The target is a cupin domain-containing protein from Pseudomonas, annotated as an (S)-ureidoglycine aminohydrolase; the sequence used here may be a single domain of it. Its site is a stretch of strands and adjoining loops where aromatic side chains lie among polar and charged ones.

Target sequence: MIKVETPDSRQLEVISTWQTWEKEVCEFDWSYTQKEQFYILEGSAIISAKPSEQVAIKPGDFVTIEKGVESRWTITSAIKKHFKFFP

Starting design, a helical minibinder of 70 residues: MDEEIEELFEMFDDEQLEQMLSAVRRGDYALASYAVGSRGAEAYGMSEEEFYREYERLLERALERRRREQ

Computed backbone of the complex, before any changes:
């Protein structure tokens, strides 16, 4: 399950303390053995999750991907995000 | 380089590191480089071959250490 939402200012203050990650235009699989939450600062991607879920993400999106998701990321413009994994 | 990359590995569980190691071995560098993101060979002044050789070694070492701590 992938959830996309717009965070409020309180959430953004916390998110801004998280590590950053950057990735160029590319495509890769990623199996979520931990839940991830991330906030897109720059770039765009399409995330496909088995069996049939697909979302497009853009700057300003706050995304939650649950543990157990089998995904494929298609990065269409270089991504910069704040992120955190939740064991 | 070694210390920086090993520190980044601490954010990931064993199975995530295994995903990256498997990816290095099959040449899927887009997935393999997840821990460092866009800061791969060029950021460290290395050829891709040199970087992924060392990166694979660091992944193997990190996973071996975790197994011993079990």
């Amino acid at each position: 399950m992938i959830k996309v939402e717009t965070p409020d200012s309180r959430q953004l203050e916390v998110i801004s303390t998280w590590q950053t990650w950057e990735k160029e235009v590319c495509e890769f699989d990623w199996s979520y053995t931990q839940k991830e939450q991330f906030y897109i600062l720059e770039g765009s991607a399409i995330i496909s999750a088995k069996p049939s879920e697909q979302v497009a993400i853009k700057p300003g999106d706050f995304v939650t991907i649950e543990k157990g998701v089998e995904s494929r990321w298609t990065i269409t413009s270089a991504i910069k995000k704040h992120f955190k994994f939740f064991p | 380089m070694d210390e920086e990359i090993e520190e980044l590995f601490e954010m990931f569980d064993d199975e995530q590191l295994e995903q990256m190691l498997s990816a290095v071995r099959r040449g899927d560098y887009a997935l393999a480089s997840y821990a460092v993101g866009s800061r791969g060979a060029e950021a460290y002044g290395m050829s891709e071959e040199e970087f992924y050789r060392e990166y694979e070694r660091l992944l193997e070492r990190a996973l071996e250490r975790r197994r011993r701590e079990q």

Every structure and binding outcome below is a prediction from a modelled interface, and none is measured.

At the start, binder Met11 ends helix 1 against target Gln19 and Phe83. The following loop and helix 2 lie over target Trp30, Ser31, Thr33, Gln34 and Phe85. Helix 3 and the loop after it meet target Trp21 through Lys23, along with Cys26, Phe28, Trp30, Lys81 and Phe85. Each candidate is made from the best design so far, called the baseline, and all edits are to the binder.

When it comes to E15K, predicted binding gets worse. Binder Glu15, on helix 2, rests against target Thr33, whereas lysine makes a hydrogen bond to target Ser31 and a salt bridge to target Glu70. The pose shifts, however, and binder Met11 leaves target Gln19 and Phe83 for Gln34 and Phe85. That rearrangement may cost more than the new bonds return.

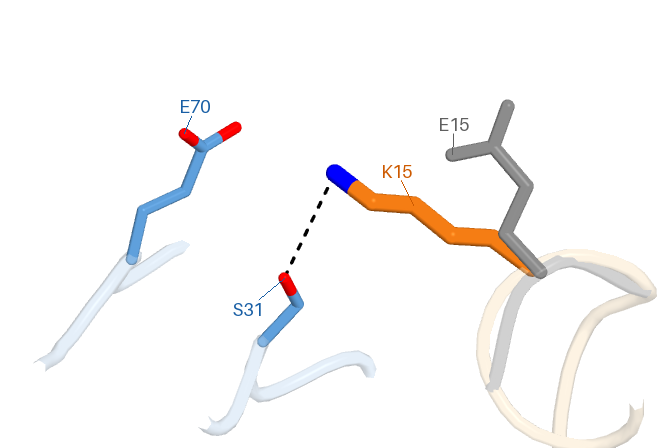
E15K near target Ser31 and Glu70, with the old binder laid onto the new pose, the old side chain gray, the new one orange and target residues blue. In every panel, a dashed line is a polar contact in that particular model; the text follows the consensus of the predictions, so the two can differ.

Judged against the baseline, the G37W candidate's modelled hold on the target is looser. Binder Gly37 sits in the loop after helix 3, just grazing target Trp21 through Glu24. With tryptophan there, the binder has no reliable placement, perhaps because the loop passes too close to the target to admit a large ring.

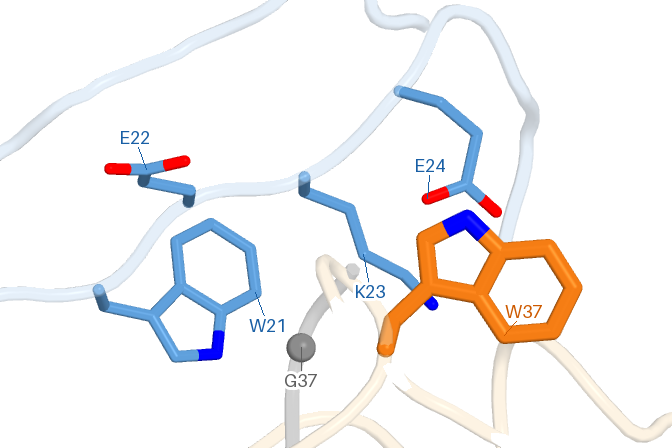
G37W laid onto the earlier design's pose, beside target Trp21, Glu22, Lys23 and Glu24.

The expectation is that D13H with A30F weakens binding greatly. In the baseline, binder loop residue Asp13 hydrogen-bonds to target Thr33 and touches Gln34. Binder Ala30, on helix 3, lies against target Cys26 and bonds through its backbone to Lys23. The candidate's pose is uncertain; crowding by phenylalanine is plausible, but the two edits cannot be separated.

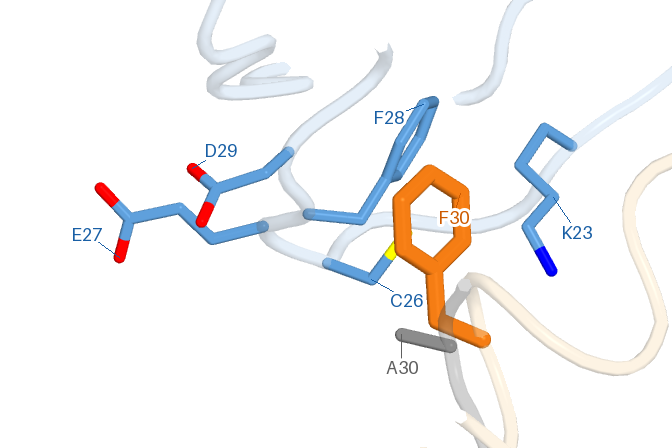
A30F laid onto the earlier design's pose, with target Lys23 and Cys26 through Asp29.

Here is what L31S does to this binder: it raises predicted affinity by a large margin. Binder Leu31, on helix 3, packs against target Phe28 and Trp30, while serine hydrogen-bonds to the backbone of target Asp29. An available backbone group on a strand may be better served by a polar partner than by a hydrocarbon. Elsewhere, binder Tyr34 gains a bond to target Glu36, binder Gln16 and Ala30 lose contacts, and binder Asp28 comes near the like charge of target Asp29. L31S is carried forward.

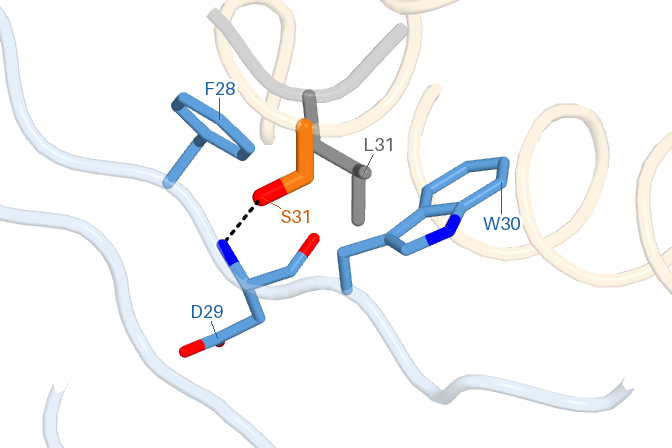
L31S beside target Phe28, Asp29 and Trp30.

If D13G and D28K go ahead, the baseline is predicted to remain by far the better binder. Glycine keeps only a backbone bond to target Gln34, where binder Asp13 both bonds and packs. Binder Lys28, in the loop before helix 3, removes the like-charge pairing with target Asp29 but finds no lasting partner. Binder Gln19 also loses its hold on target Trp30 and Ser31, so any electrostatic relief seems to be outweighed.

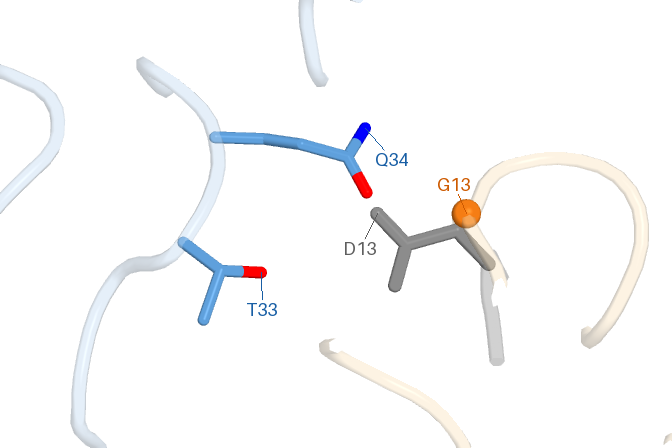
D13G beside target Thr33 and Gln34.

With Q16R, modelled binding gets much worse. Binder Gln16, on helix 2, lies against target Trp30, and the arginine candidate cannot be placed with confidence. A longer, charged side chain may be hard to accommodate so close to the aromatic patch.

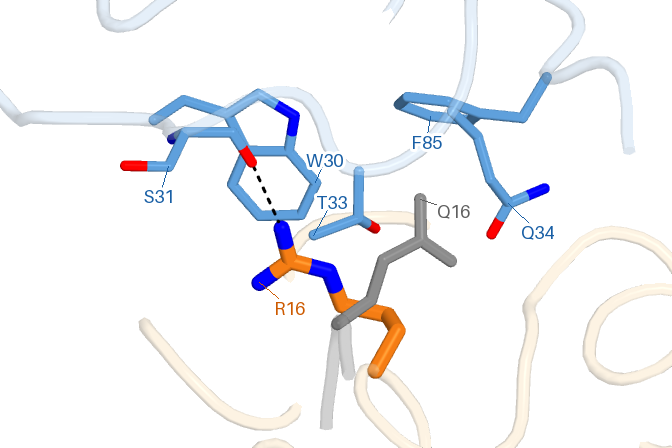
Q16R with target Trp30, Ser31, Thr33, Gln34 and Phe85.

Compared with the baseline, the F12I candidate's predicted grip is far looser. Binder Phe12, in the loop after helix 1, spans target Trp30 and Phe85, while isoleucine reaches only Phe85. Neighbouring contacts rearrange, and binder Tyr34 loses its bond to target Lys81. A short, branched side chain probably fills this space less well than a flat ring.

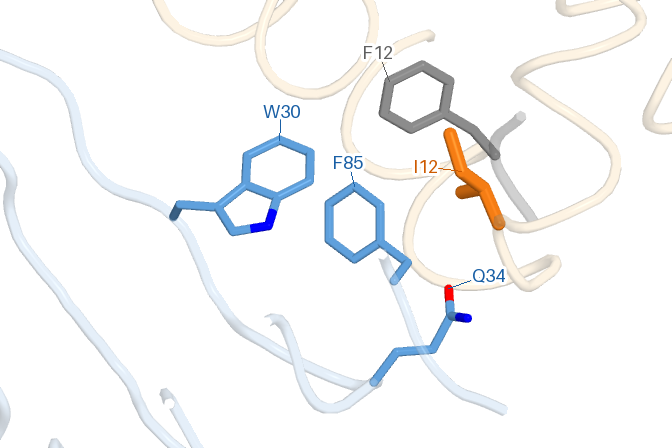
F12I among target Trp30, Gln34 and Phe85.

The prediction is that S33D with Y34H weakens binding. Both positions are on helix 3. Binder Tyr34 packs against target Trp21, Phe28 and Trp30 and hydrogen-bonds to Glu36 and Lys81. Histidine retains a backbone bond to target Trp21 but loses the packing on that residue and both side-chain bonds. Binder Asp33 replaces serine's bond to target Lys23 with backbone bonds to Trp21 and Lys23. The smaller ring is a likely cost, though it is not tested alone.

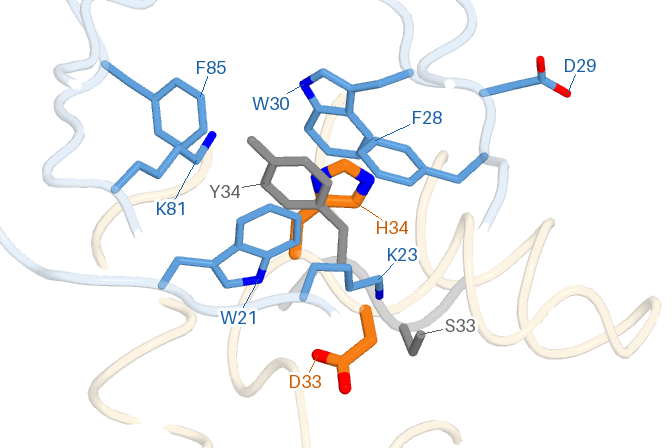
Y34H and S33D with target residues including Trp21, Lys23, Phe28, Trp30 and Lys81.

What F12D and Q19W do together is lower computed affinity sharply. One edit puts a charge where binder Phe12 meets target Trp30 and Phe85. The other removes binder Gln19, on helix 2, which lies against target Trp30 and Ser31 and bonds to the latter's backbone. No dependable pose emerges, and either edit could be responsible.

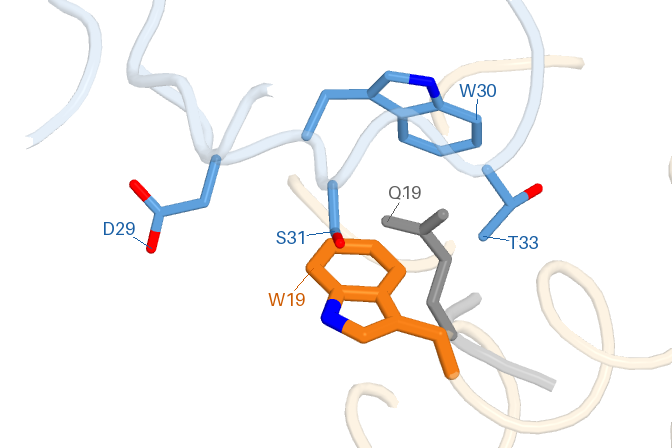
Q19W near target Asp29, Trp30, Ser31 and Thr33.

If S31A and Y34H are made, the baseline is expected to stay well ahead as a binder. Alanine lacks the hydroxyl that links binder Ser31 to the backbone of target Asp29, and it hardly reaches the strand. Histidine again gives up packing on target Trp21 and the bonds to Glu36 and Lys81. Both edits strip polar contacts from helix 3, which may account for the size of the loss.

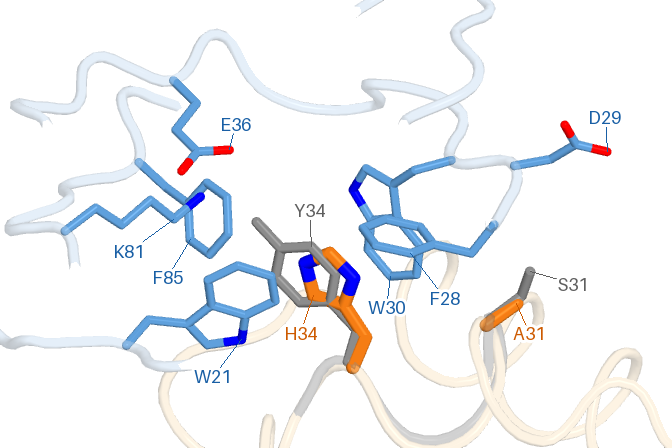
Y34H and S31A with target residues including Trp21, Asp29, Trp30, Glu36 and Lys81.

As for Q16L, predicted binding gets much worse. Leucine keeps binder Gln16's contact with target Trp30 and adds packing on Gln34 and Phe85, so the local contacts do not explain the result. Further away, binder Tyr34 loses its bond to target Lys81, and binder Met11 and Asp13 rearrange as they do with F12I. The extra packing may come at the expense of the wider fit.

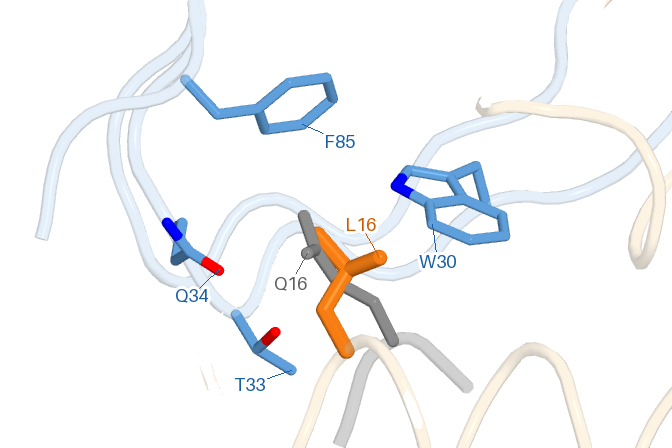
Q16L among target Trp30, Thr33, Gln34 and Phe85.

Judged against the baseline, the F12Y candidate's computed hold is firmer. Binder Tyr12 still packs against target Phe85, but it loses phenylalanine's contact with Trp30 and shows no new hydrogen bond to the target. The contacts leave this gain unexplained, though a ring with a polar tip may suit a partly exposed position. F12Y joins L31S in the baseline.

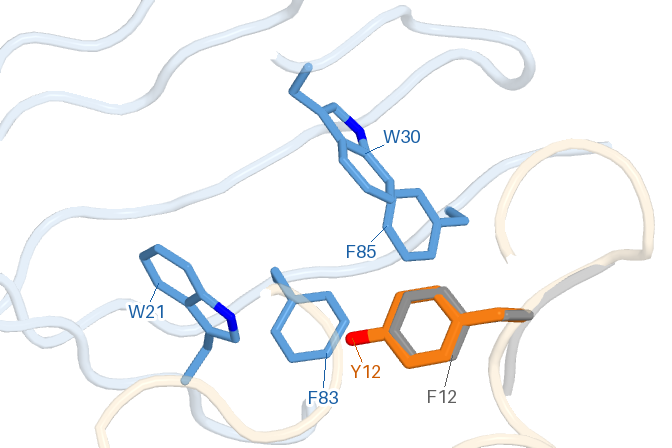
F12Y with target Trp21, Trp30, Phe83 and Phe85.

The expectation is that D13S leaves binding about unchanged. Binder Asp13 bonds to and packs against target Gln34, while serine only brushes Thr33 and Gln34. This suggests that the aspartate's contacts contribute little in this setting. The baseline keeps Asp13.

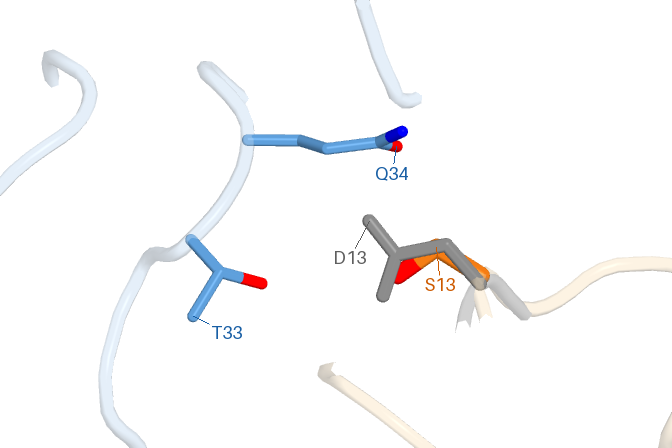
D13S beside target Thr33 and Gln34.

Here is what E15G and S31Q do to this binder: they raise predicted affinity. Binder Gln31 preserves the bond to the backbone of target Asp29 and adds packing on Asp29 and Trp30, while binder Gly15 all but lets go of target Thr33. Binder Gln16 regains its bond to target Gln34, binder Ala30 regains its backbone bond to target Lys23, and binder Asp28 is no longer close to target Asp29. Glutamine's mix of bonding and packing is an appealing explanation, but the credit belongs to the pair. Both edits are carried forward.

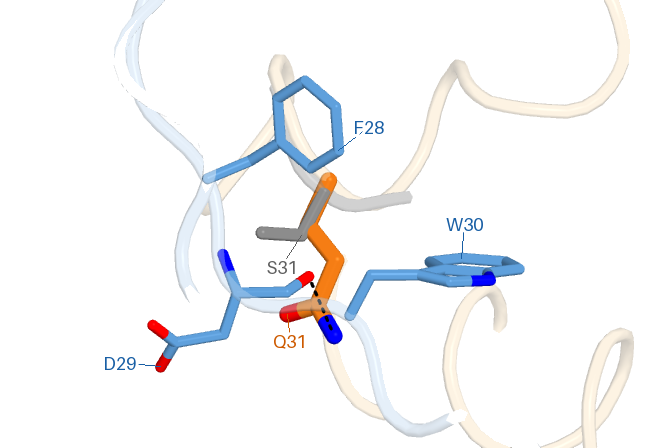
S31Q beside target Phe28, Asp29 and Trp30.

If Q19H and Y34H go ahead, the baseline is predicted to be much the stronger binder. Binder His19 only skims target Asp29, giving up glutamine's packing on target Trp30 and Ser31 and its bond to the latter's backbone. Binder His34 keeps tyrosine's aromatic partners this time but lacks the bond to target Lys81. Lost hydrogen bonds on two helices plausibly contribute, although each edit's share is unknown.

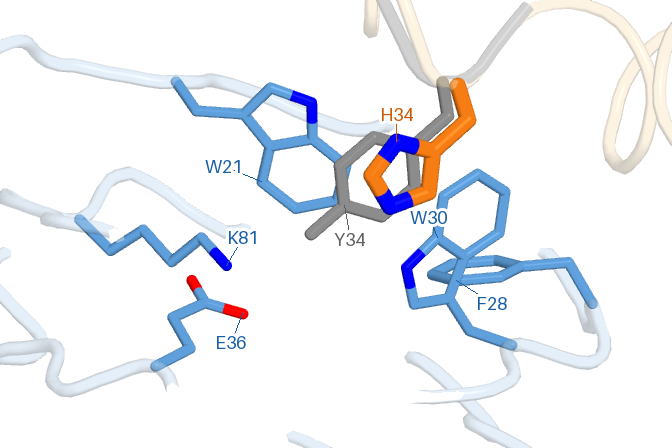
Y34H among target Trp21, Phe28, Trp30, Glu36 and Lys81.

When it comes to A30L, modelled binding gets far worse. Leucine still touches target Cys26 but loses binder Ala30's backbone bond to target Lys23. Next door, binder Gln31 loses its bond to target Asp29 and its packing on Trp30. The added bulk probably keeps helix 3 from seating closely, which would also fit the candidate containing A30F.

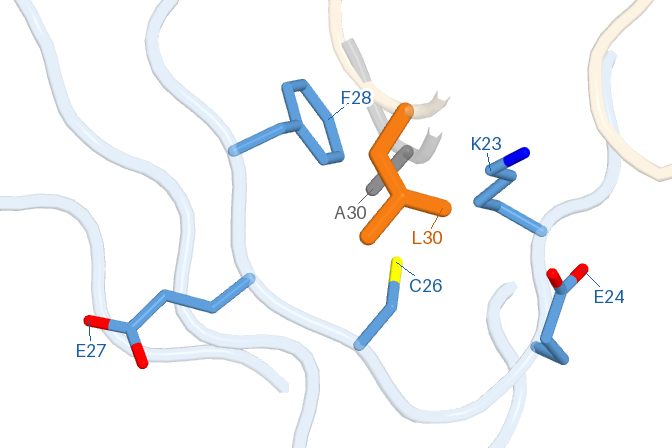
A30L with target Lys23, Glu24, Cys26, Glu27 and Phe28.

Set against the baseline, the G15Y candidate's predicted hold is looser. Tyrosine restores the packing on target Thr33 that binder Gly15 largely lacks, but binder Gln31 comes off target Trp30. Contact with target Thr33 from this position appears to be worth little, and a large side chain may disturb the fit nearby.

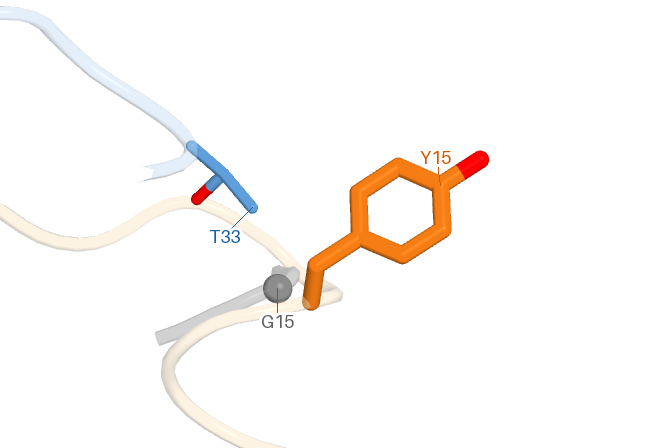
G15Y beside target Thr33.

The prediction is that Y12W weakens binding greatly. Binder Trp12 packs against both target Trp30 and Phe85, where tyrosine meets only Phe85. Other contacts appear too, while binder Ser38 loses its packing on target Lys23. These changes do not readily explain so large a drop, though the double ring may be too big for the position.

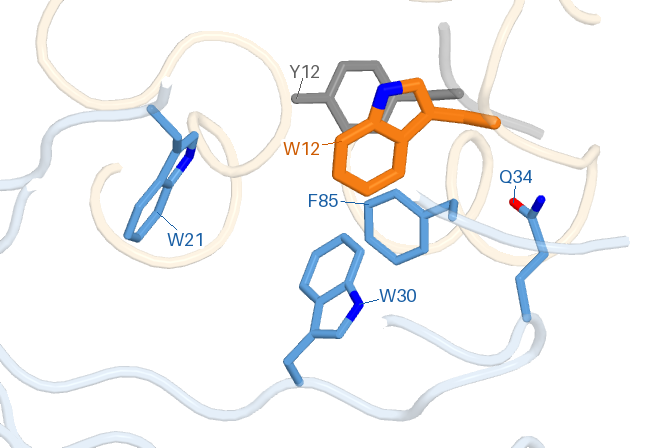
Y12W among target Trp21, Trp30, Gln34 and Phe85.

The best design overall carries F12Y, E15G and L31Q, the last reached by way of serine. It is predicted to bind far better than the starting design, and its interface is modelled with confidence.

Final sequence: MDEEIEELFEMYDDGQLEQMLSAVRRGDYAQASYAVGSRGAEAYGMSEEEFYREYERLLERALERRRREQ

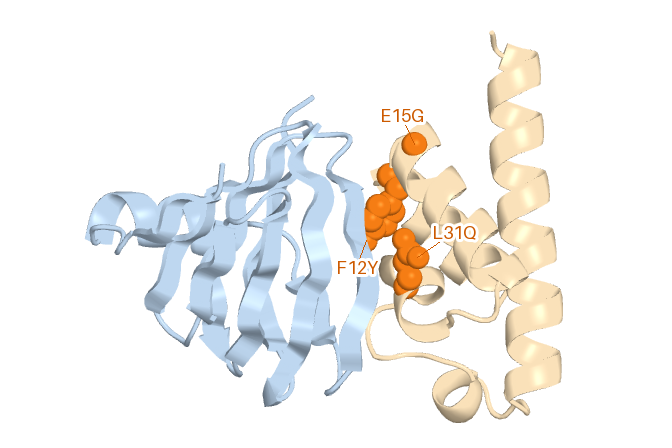
The whole final complex, with the target pale blue, the binder pale orange and the side chains that differ from the start as orange spheres.

The predictions favor a binder that covers the target's aromatic patch of Trp21, Phe28, Trp30 and Phe85 while hydrogen-bonding to the strand backbone beside it. Binder Gln19 and Gln31 do both, packing on target Trp30 and bonding to the backbones of target Ser31 and Asp29 respectively. At binder position 31, the favored side chains are polar ones that can make that bond. Tyrosine is preferred at binder position 12, against target Phe85. It also appears to suit position 34, where it joins aromatic packing to a bond with target Lys81, although histidine is tried there only alongside other edits. Binder position 16 does better with glutamine than with arginine or leucine.

The predictions also favor small residues where the binder runs close to the target, namely alanine at binder position 30 and glycine at 37, both of which bond through their backbones to target Lys23. Binder position 15 needs no side chain, and position 13 tolerates serine. They disfavor bulk at binder positions 30 and 37, lysine or tyrosine at 15, isoleucine or tryptophan at 12, and added local contact that comes at the cost of the hydrogen bonds holding helix 3 to the target.